User: How can a nanobody grip a site that mixes greasy side chains, an acidic loop and exposed strand backbone? The target is a DUF961 family protein from Listeria.

Target sequence: MEKIALKASEMNLVFGGKDESKDVYAGYGRARQLTHRYIRAFGADFPSGADILIPASAGEKELKYKTKIRLVNPYAVPATRRIDSNNALVDWTIHVDDVIPF

Starting nanobody: QVQLQESGGGLVQAGGSLRLSCAASRSILNILIMNWYRQPPGMQRELVATIFIGGLTYYADSVKGRFTISRDRARNTVYLQMNSLKPEDTGVYYCNAQRRIGPGGGTLAYWGQGTQVTVSS

Computed backbone of the complex, before any changes:
């Protein structure tokens, strides 16, 4: 399945929290480096919450719960997760270049 | 389990219009994403248009301005209005649904059997 480019101006999202356990790292041990920060957001198109990954290079975001946010260059990215030998789920993550409060 | 049935395909002259329908066997209220794909003759299947549960849409560049995805929740049906058709739009059109599973974020994918669209010059 293909990733889906999203129109940021048509998304109405509010900040829903951080979860550092979902941040993404590369490497091992002391060479381990943060590559992406995770945030959760809510909007009509993501009723269970949107899972958003922001590059570490965009910097840490200080956001309050329910702050309106805009995504920069968002894509919805599917990933298949096998349940068993015959069944799989698709997990959806939004990748962005940045997140801007407004 | 969701069953999807496409209809509305056929033969049309270039410049013409067709409206495809994708009827779902169950309510589309818990379907996170509905997609239209197409497979041109001898080519790989490609994404054409998407509608999210809240109404957010996506279109491939090759169809922007000509195609419109929409839905009718009462009829559990998603439509693809195809205007200004070109011979390049020829192919089998497939409906795809991503149904939410519980309160988590994952989906199950469902595919229709396809409907043929042929655009003559």
């Amino acid at each position: 399945m293909e990733k889906i480019a999203l129109k940021a101006s048509e998304m109405n999202l509010v900040f829903g929290g951080k979860d550092e356990s979902k941040d993404v790292y590369a490497g091992y041990g002391r060479a381990r480096q943060l590559t992406h920060r995770y945030i959760r957001a809510f909007g009509a198109d993501f009723p269970s919450g949107a899972d958003i990954l922001i590059p570490a290079s965009a910097g840490e975001k200080e956001l309050k719960y329910k702050t309106k946010i805009r995504l920069v260059n968002p894509y919805a990215v599917p990933a298949t997760r096998r349940i068993d030998s015959n069944n799989a789920l698709v997990d959806w993550t939004i990748h962005v270049d940045d997140v801007i409060p407004f | 389990q969701v069953q999807l049935q496409e209809s509305g395909g056929g033969l049309v002259q270039a410049g013409g219009s067709l409206r495809l329908s994708c009827a779902a066997s169950r309510s589309i209220l818990n379907i996170l994403i509905m997609n239209w794909y197409r497979q041109p003759p001898g080519m790989q299947r490609e994404l054409v248009a998407t509608i999210f549960i809240g109404g957010l849409t996506y279109y491939a560049d090759s169809v922007k301005g000509r195609f419109t995805i929409s839905r009718d929740r009462a009829r559990n049906t998603v439509y693809l209005q195809m205007n200004s058709l070109k011979p390049e739009d020829t192919g089998v059109y497939y409906c795809n649904a991503q149904r939410r599973i519980g309160p988590g974020g994952g989906t199950l994918a469902y595919w229709g059997q396809g409907t043929q669209v042929t655009v003559s010059s």

Reply: It has to combine nonpolar contact with well-placed hydrogen bonds. All structures and outcomes here are computed, and none is measured in an assay. Numbering runs sequentially along each chain, without an antibody scheme.

User: What does Gly105→Thr do in the binder's CDR3?

Reply: Predicted affinity is essentially unchanged, so glycine stays. Glycine only grazes target Val90 and Trp92, while threonine hydrogen-bonds to target Asp51 and the Trp92 backbone. These bonds may merely repay the cost of shedding water.

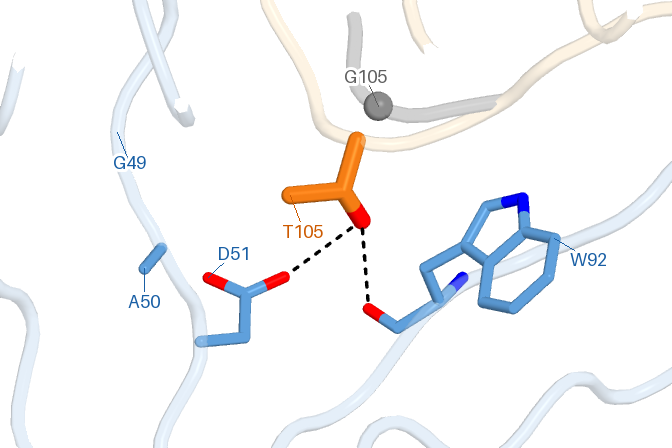
Gly105→Thr near target Asp51 and Trp92, with the old side chain gray, the new one orange and target residues blue. In every panel, a dashed line is a polar contact in that particular model; the discussion ignores those that don't recur across predictions.

User: And Gln98→His, also in CDR3?

Reply: Predicted affinity is higher, and His98 enters the working design. Glutamine lies against target Met1 and Trp92; histidine lies against Val90 and Trp92. Its flat ring plausibly fits this nonpolar patch better than a flexible amide.

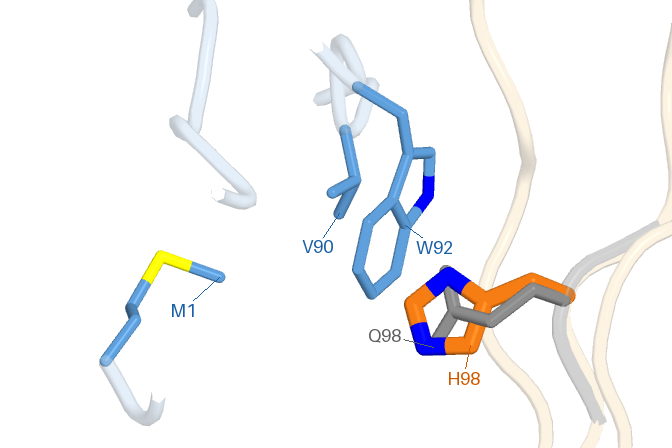
Gln98→His beside target Met1, Val90 and Trp92.

User: What about Ile53→Leu in CDR2?

Reply: Predicted affinity is lower, so isoleucine stays. It rests against target Asp45 and Pro47, whereas leucine keeps only Pro47. The two are equally large, so the position of the branch seems to matter.

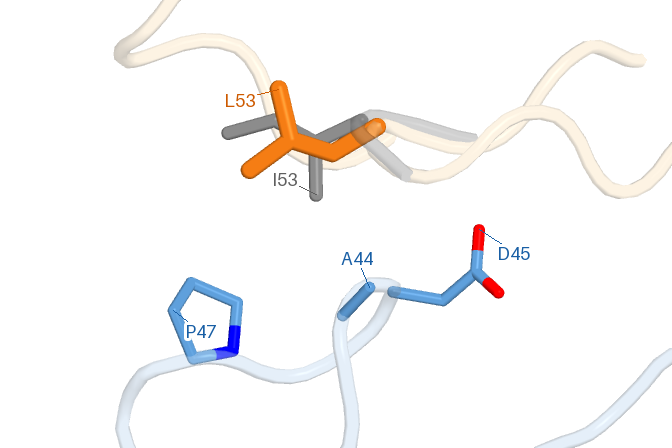
Ile53→Leu near target Asp45 and Pro47.

User: How does Thr107→Ala fare in CDR3?

Reply: It lowers predicted affinity and is dropped. Alanine preserves the main-chain pairing with target Val90, but lacks the hydroxyl that bonds to Val90's backbone and to target Trp92. Binder His98 gains a bond to Trp92, apparently without making up the loss.

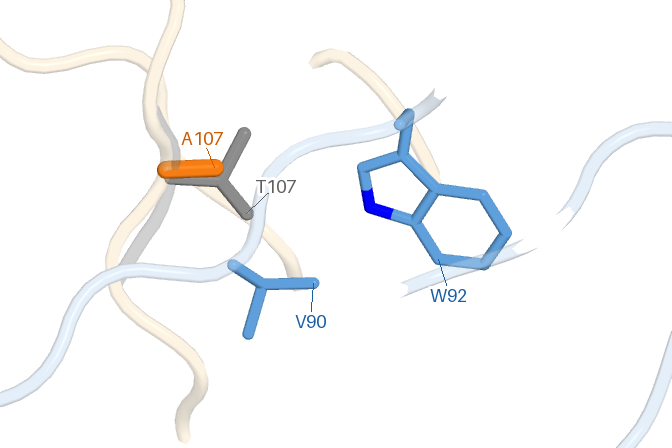
Thr107→Ala beside target Val90 and Trp92.

User: What happens with Gly54→His in CDR2?

Reply: Predicted affinity is far lower, and glycine remains. Its backbone hydrogen-bonds to target Asp45. With histidine the complex cannot be modelled reliably, so there are no new contacts to interpret.

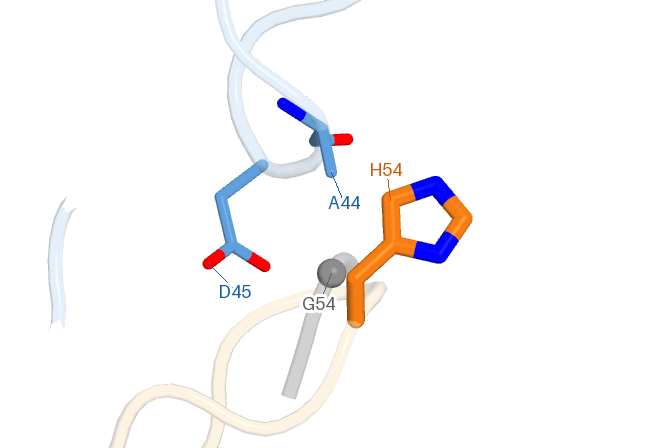
Gly54→His near target Ala44 and Asp45.

User: And next door, Gly55→Leu?

Reply: Predicted affinity is much lower, so the swap is discarded. The backbone bond to target Asp45 survives, but binder framework Leu47 loses its bond to target Glu2. Leucine may strain the turn and shift how the nanobody sits.

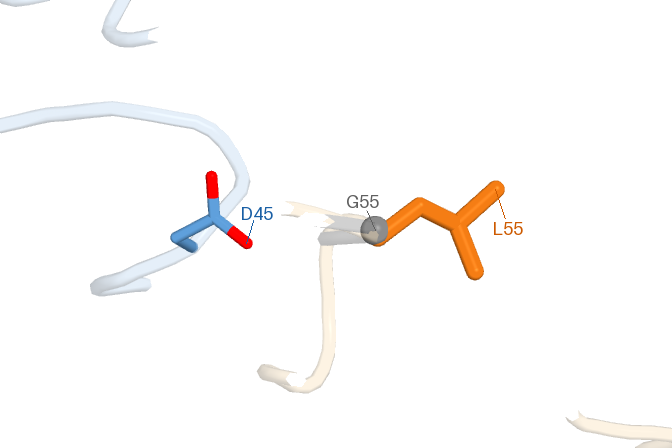
Gly55→Leu beside target Asp45.

User: What does the CDR3 swap Gly106→Arg give?

Reply: Higher predicted affinity, and Arg106 joins His98 in the working design. Like glycine, arginine only brushes target Val90 and Asp91. Elsewhere, binder Gly104 and Gly105 gain main-chain pairing with target Ser48 and Trp92, respectively, and binder His98 bonds to Trp92. Binder Ile101 leaves target Leu89, and binder Thr107 gives up its Trp92 bond. The benefit probably comes from a rearranged loop.

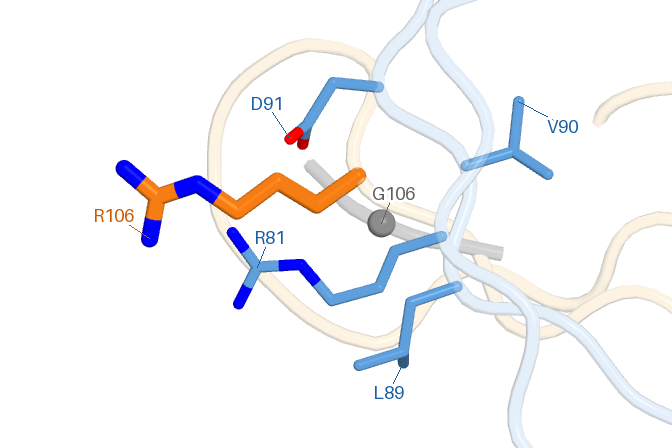
Gly106→Arg near target Arg81, Leu89, Val90 and Asp91.

User: What about Arg100→Gly in the same loop?

Reply: Predicted affinity hardly moves, and arginine is kept. It lies against target Pro47 and bonds to Ser48, while glycine makes no lasting contact. Binder Leu32 moves onto Pro47, which may compensate.

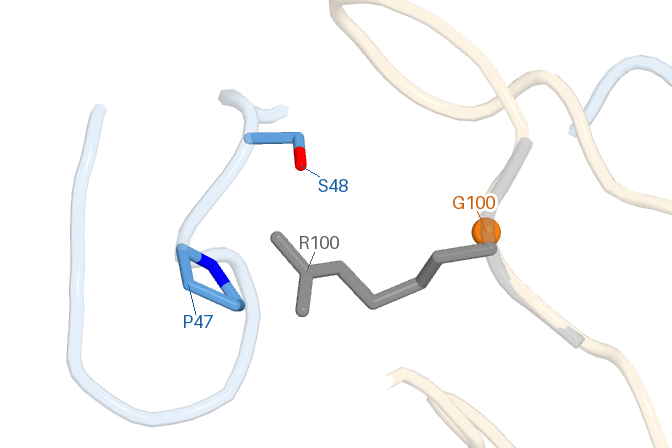
Arg100→Gly near target Pro47 and Ser48.

User: Back in CDR2, how does Gly54→Arg do?

Reply: Predicted affinity is far lower, so Gly54 stays. Arginine retains the backbone bond to target Asp45 and adds contact with Ala44 and Asp45, so the contacts don't explain the drop. The turn may need a backbone shape that glycine adopts most easily.

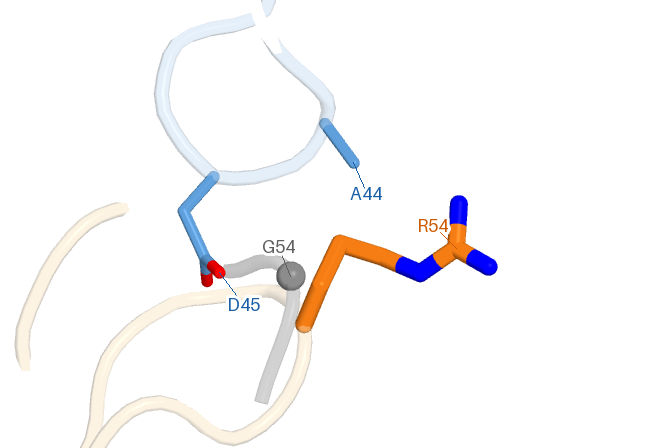
Gly54→Arg beside target Ala44 and Asp45.

User: And Ala109→Pro in CDR3?

Reply: This step leaves predicted affinity about level, and alanine remains. Proline, which has no amide hydrogen, trades main-chain pairing with target Ala88 for contact with Val90. Binder Trp111 also loses its pairing with target Asn86, but binder Ile101 and Arg106 settle against target Leu89, perhaps offsetting the losses.

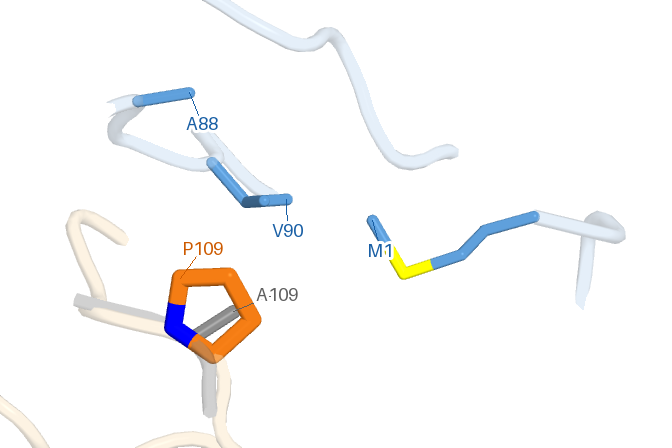
Ala109→Pro near target Met1, Ala88 and Val90.

User: What comes of Leu32→Lys in CDR1?

Reply: Predicted affinity is lower, so leucine stays. Both only skim the target loop around Asp45, and lysine forms no salt bridge. Binder Arg100 loses its contact with target Pro47 and its bond to Ser48, and binder Trp111 its pairing with target Asn86, suggesting an indirect cost.

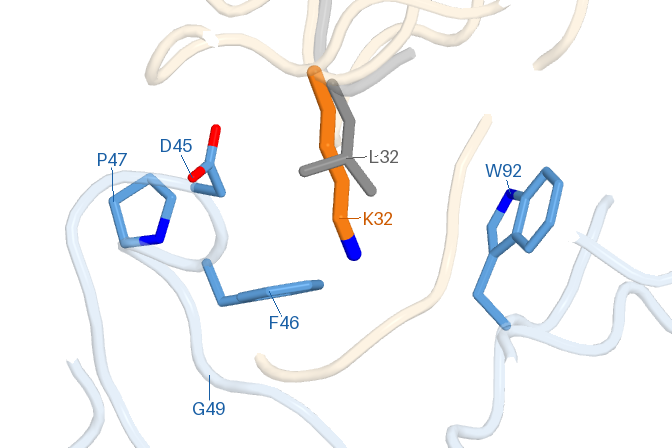
Leu32→Lys near target Asp45, Phe46, Pro47, Gly49 and Trp92.

User: And Gly104→Leu in CDR3?

Reply: Predicted affinity comes out lower, and the swap is set aside. Glycine pairs with the backbone of target Ser48; leucine loses this and merely grazes Ser48 and Arg40. Binder Arg100 and Thr107 also lose hydrogen bonds to target Ser48 and Val90, respectively, as if the bulk displaces the loop.

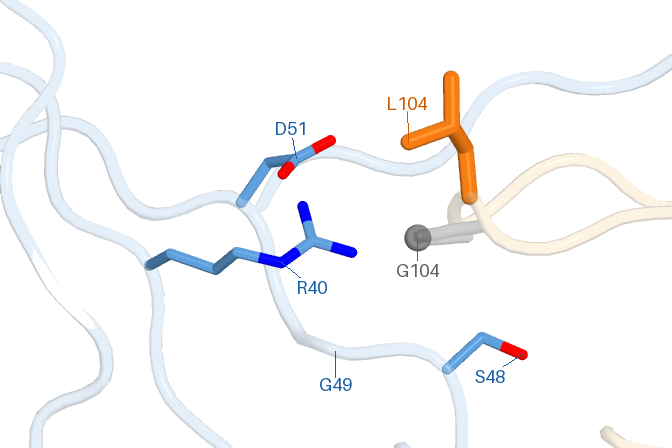
Gly104→Leu near target Arg40, Ser48, Gly49 and Asp51.

User: What does Leu56→Lys do in CDR2?

Reply: It makes predicted affinity far lower, so Leu56 is retained. Leucine rests against target Met11 while its backbone bonds to Asp45. The lysine variant yields no trustworthy binding arrangement. A charge may be poorly tolerated against methionine, even with acidic residues nearby.

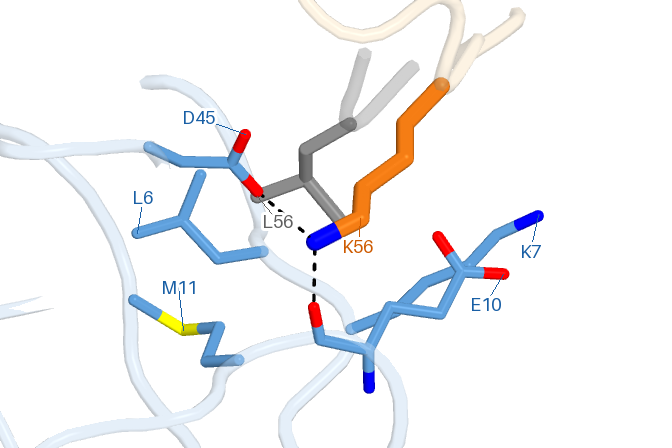
Leu56→Lys among target Leu6, Lys7, Glu10, Met11 and Asp45.

User: How about Arg106→Tyr in CDR3?

Reply: Predicted affinity is about the same, and the working design keeps arginine. Tyrosine makes firmer contact with target Asp91 than arginine's light touch. That a neutral ring does as well suggests the earlier gain does not depend on positive charge.

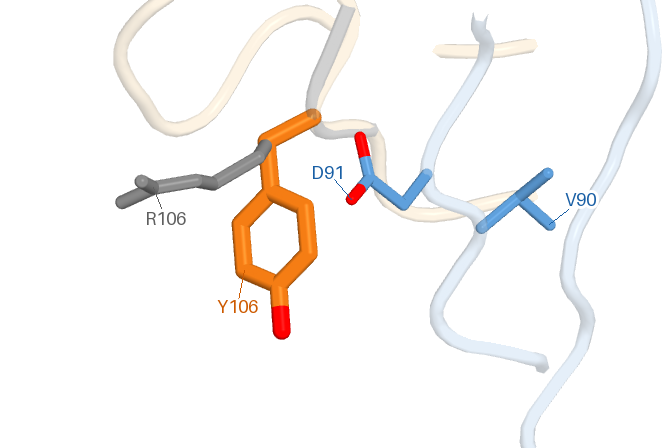
Arg106→Tyr beside target Val90 and Asp91.

User: And Gly54→Leu in CDR2?

Reply: Predicted affinity is again far lower, and glycine stays. No dependable model of the complex emerges to show whether the bond to target Asp45 survives. Aromatic, charged and aliphatic replacements all fare badly, pointing to backbone geometry or lack of room.

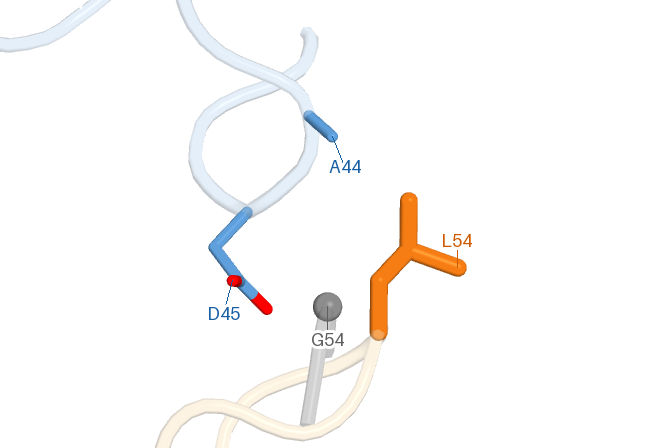
Gly54→Leu near target Ala44 and Asp45.

User: What about Tyr58→Phe in CDR2?

Reply: There is no real change in predicted affinity, so tyrosine remains. Either ring lies against target Ile4 and Ala5, and the hydroxyl appears dispensable.

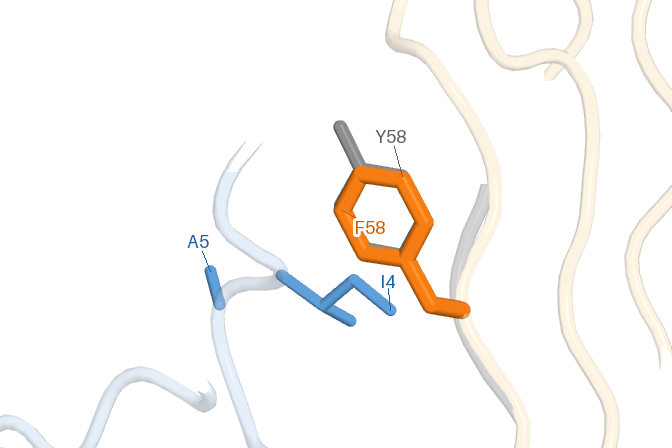
Tyr58→Phe beside target Ile4 and Ala5.

User: Which design comes out best overall?

Reply: The one carrying Gln98→His and Gly106→Arg. Its predicted affinity is far higher than the starting nanobody's, and its interface is modelled with confidence.

Final nanobody: QVQLQESGGGLVQAGGSLRLSCAASRSILNILIMNWYRQPPGMQRELVATIFIGGLTYYADSVKGRFTISRDRARNTVYLQMNSLKPEDTGVYYCNAHRRIGPGGRTLAYWGQGTQVTVSS

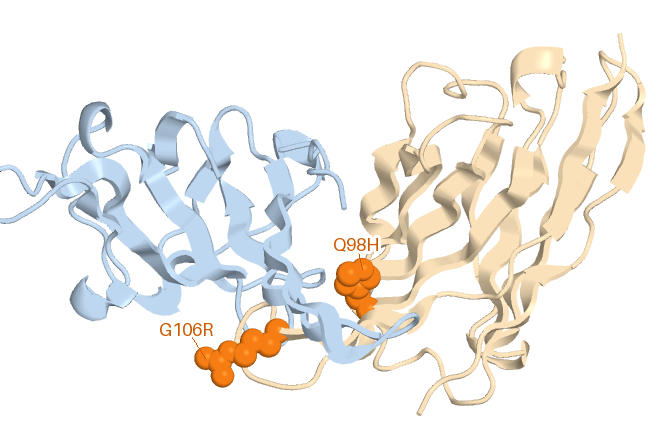
The whole final complex, with the target pale blue, the binder pale orange and side chains that differ from the start as orange spheres.

User: What does this target want from a binder?

Reply: The predictions favor a CDR2 turn that offers backbone hydrogen bonds to target Asp45, with glycines at binder positions 54 and 55. Around it they favor nonpolar binder side chains: Ile53 against target Pro47, Leu56 against target Met11, and an aromatic ring at 58 over target Ile4 and Ala5. Binder Phe52 also contacts this region, though no swap tests it.

In CDR3 they favor His98 against target Val90 and Trp92, the Thr107 hydroxyl toward target Val90, and Gly104 beside target Ser48. Position 106 does better with arginine than glycine, and tyrosine serves about as well. Binder positions 100, 105 and 109 tolerate the swaps tried.

The predictions argue against bulk at binder 54, 55 or 104, lysine at 32 or 56, leucine at 53 and alanine at 107. Extra contacts alone do not ensure higher predicted affinity.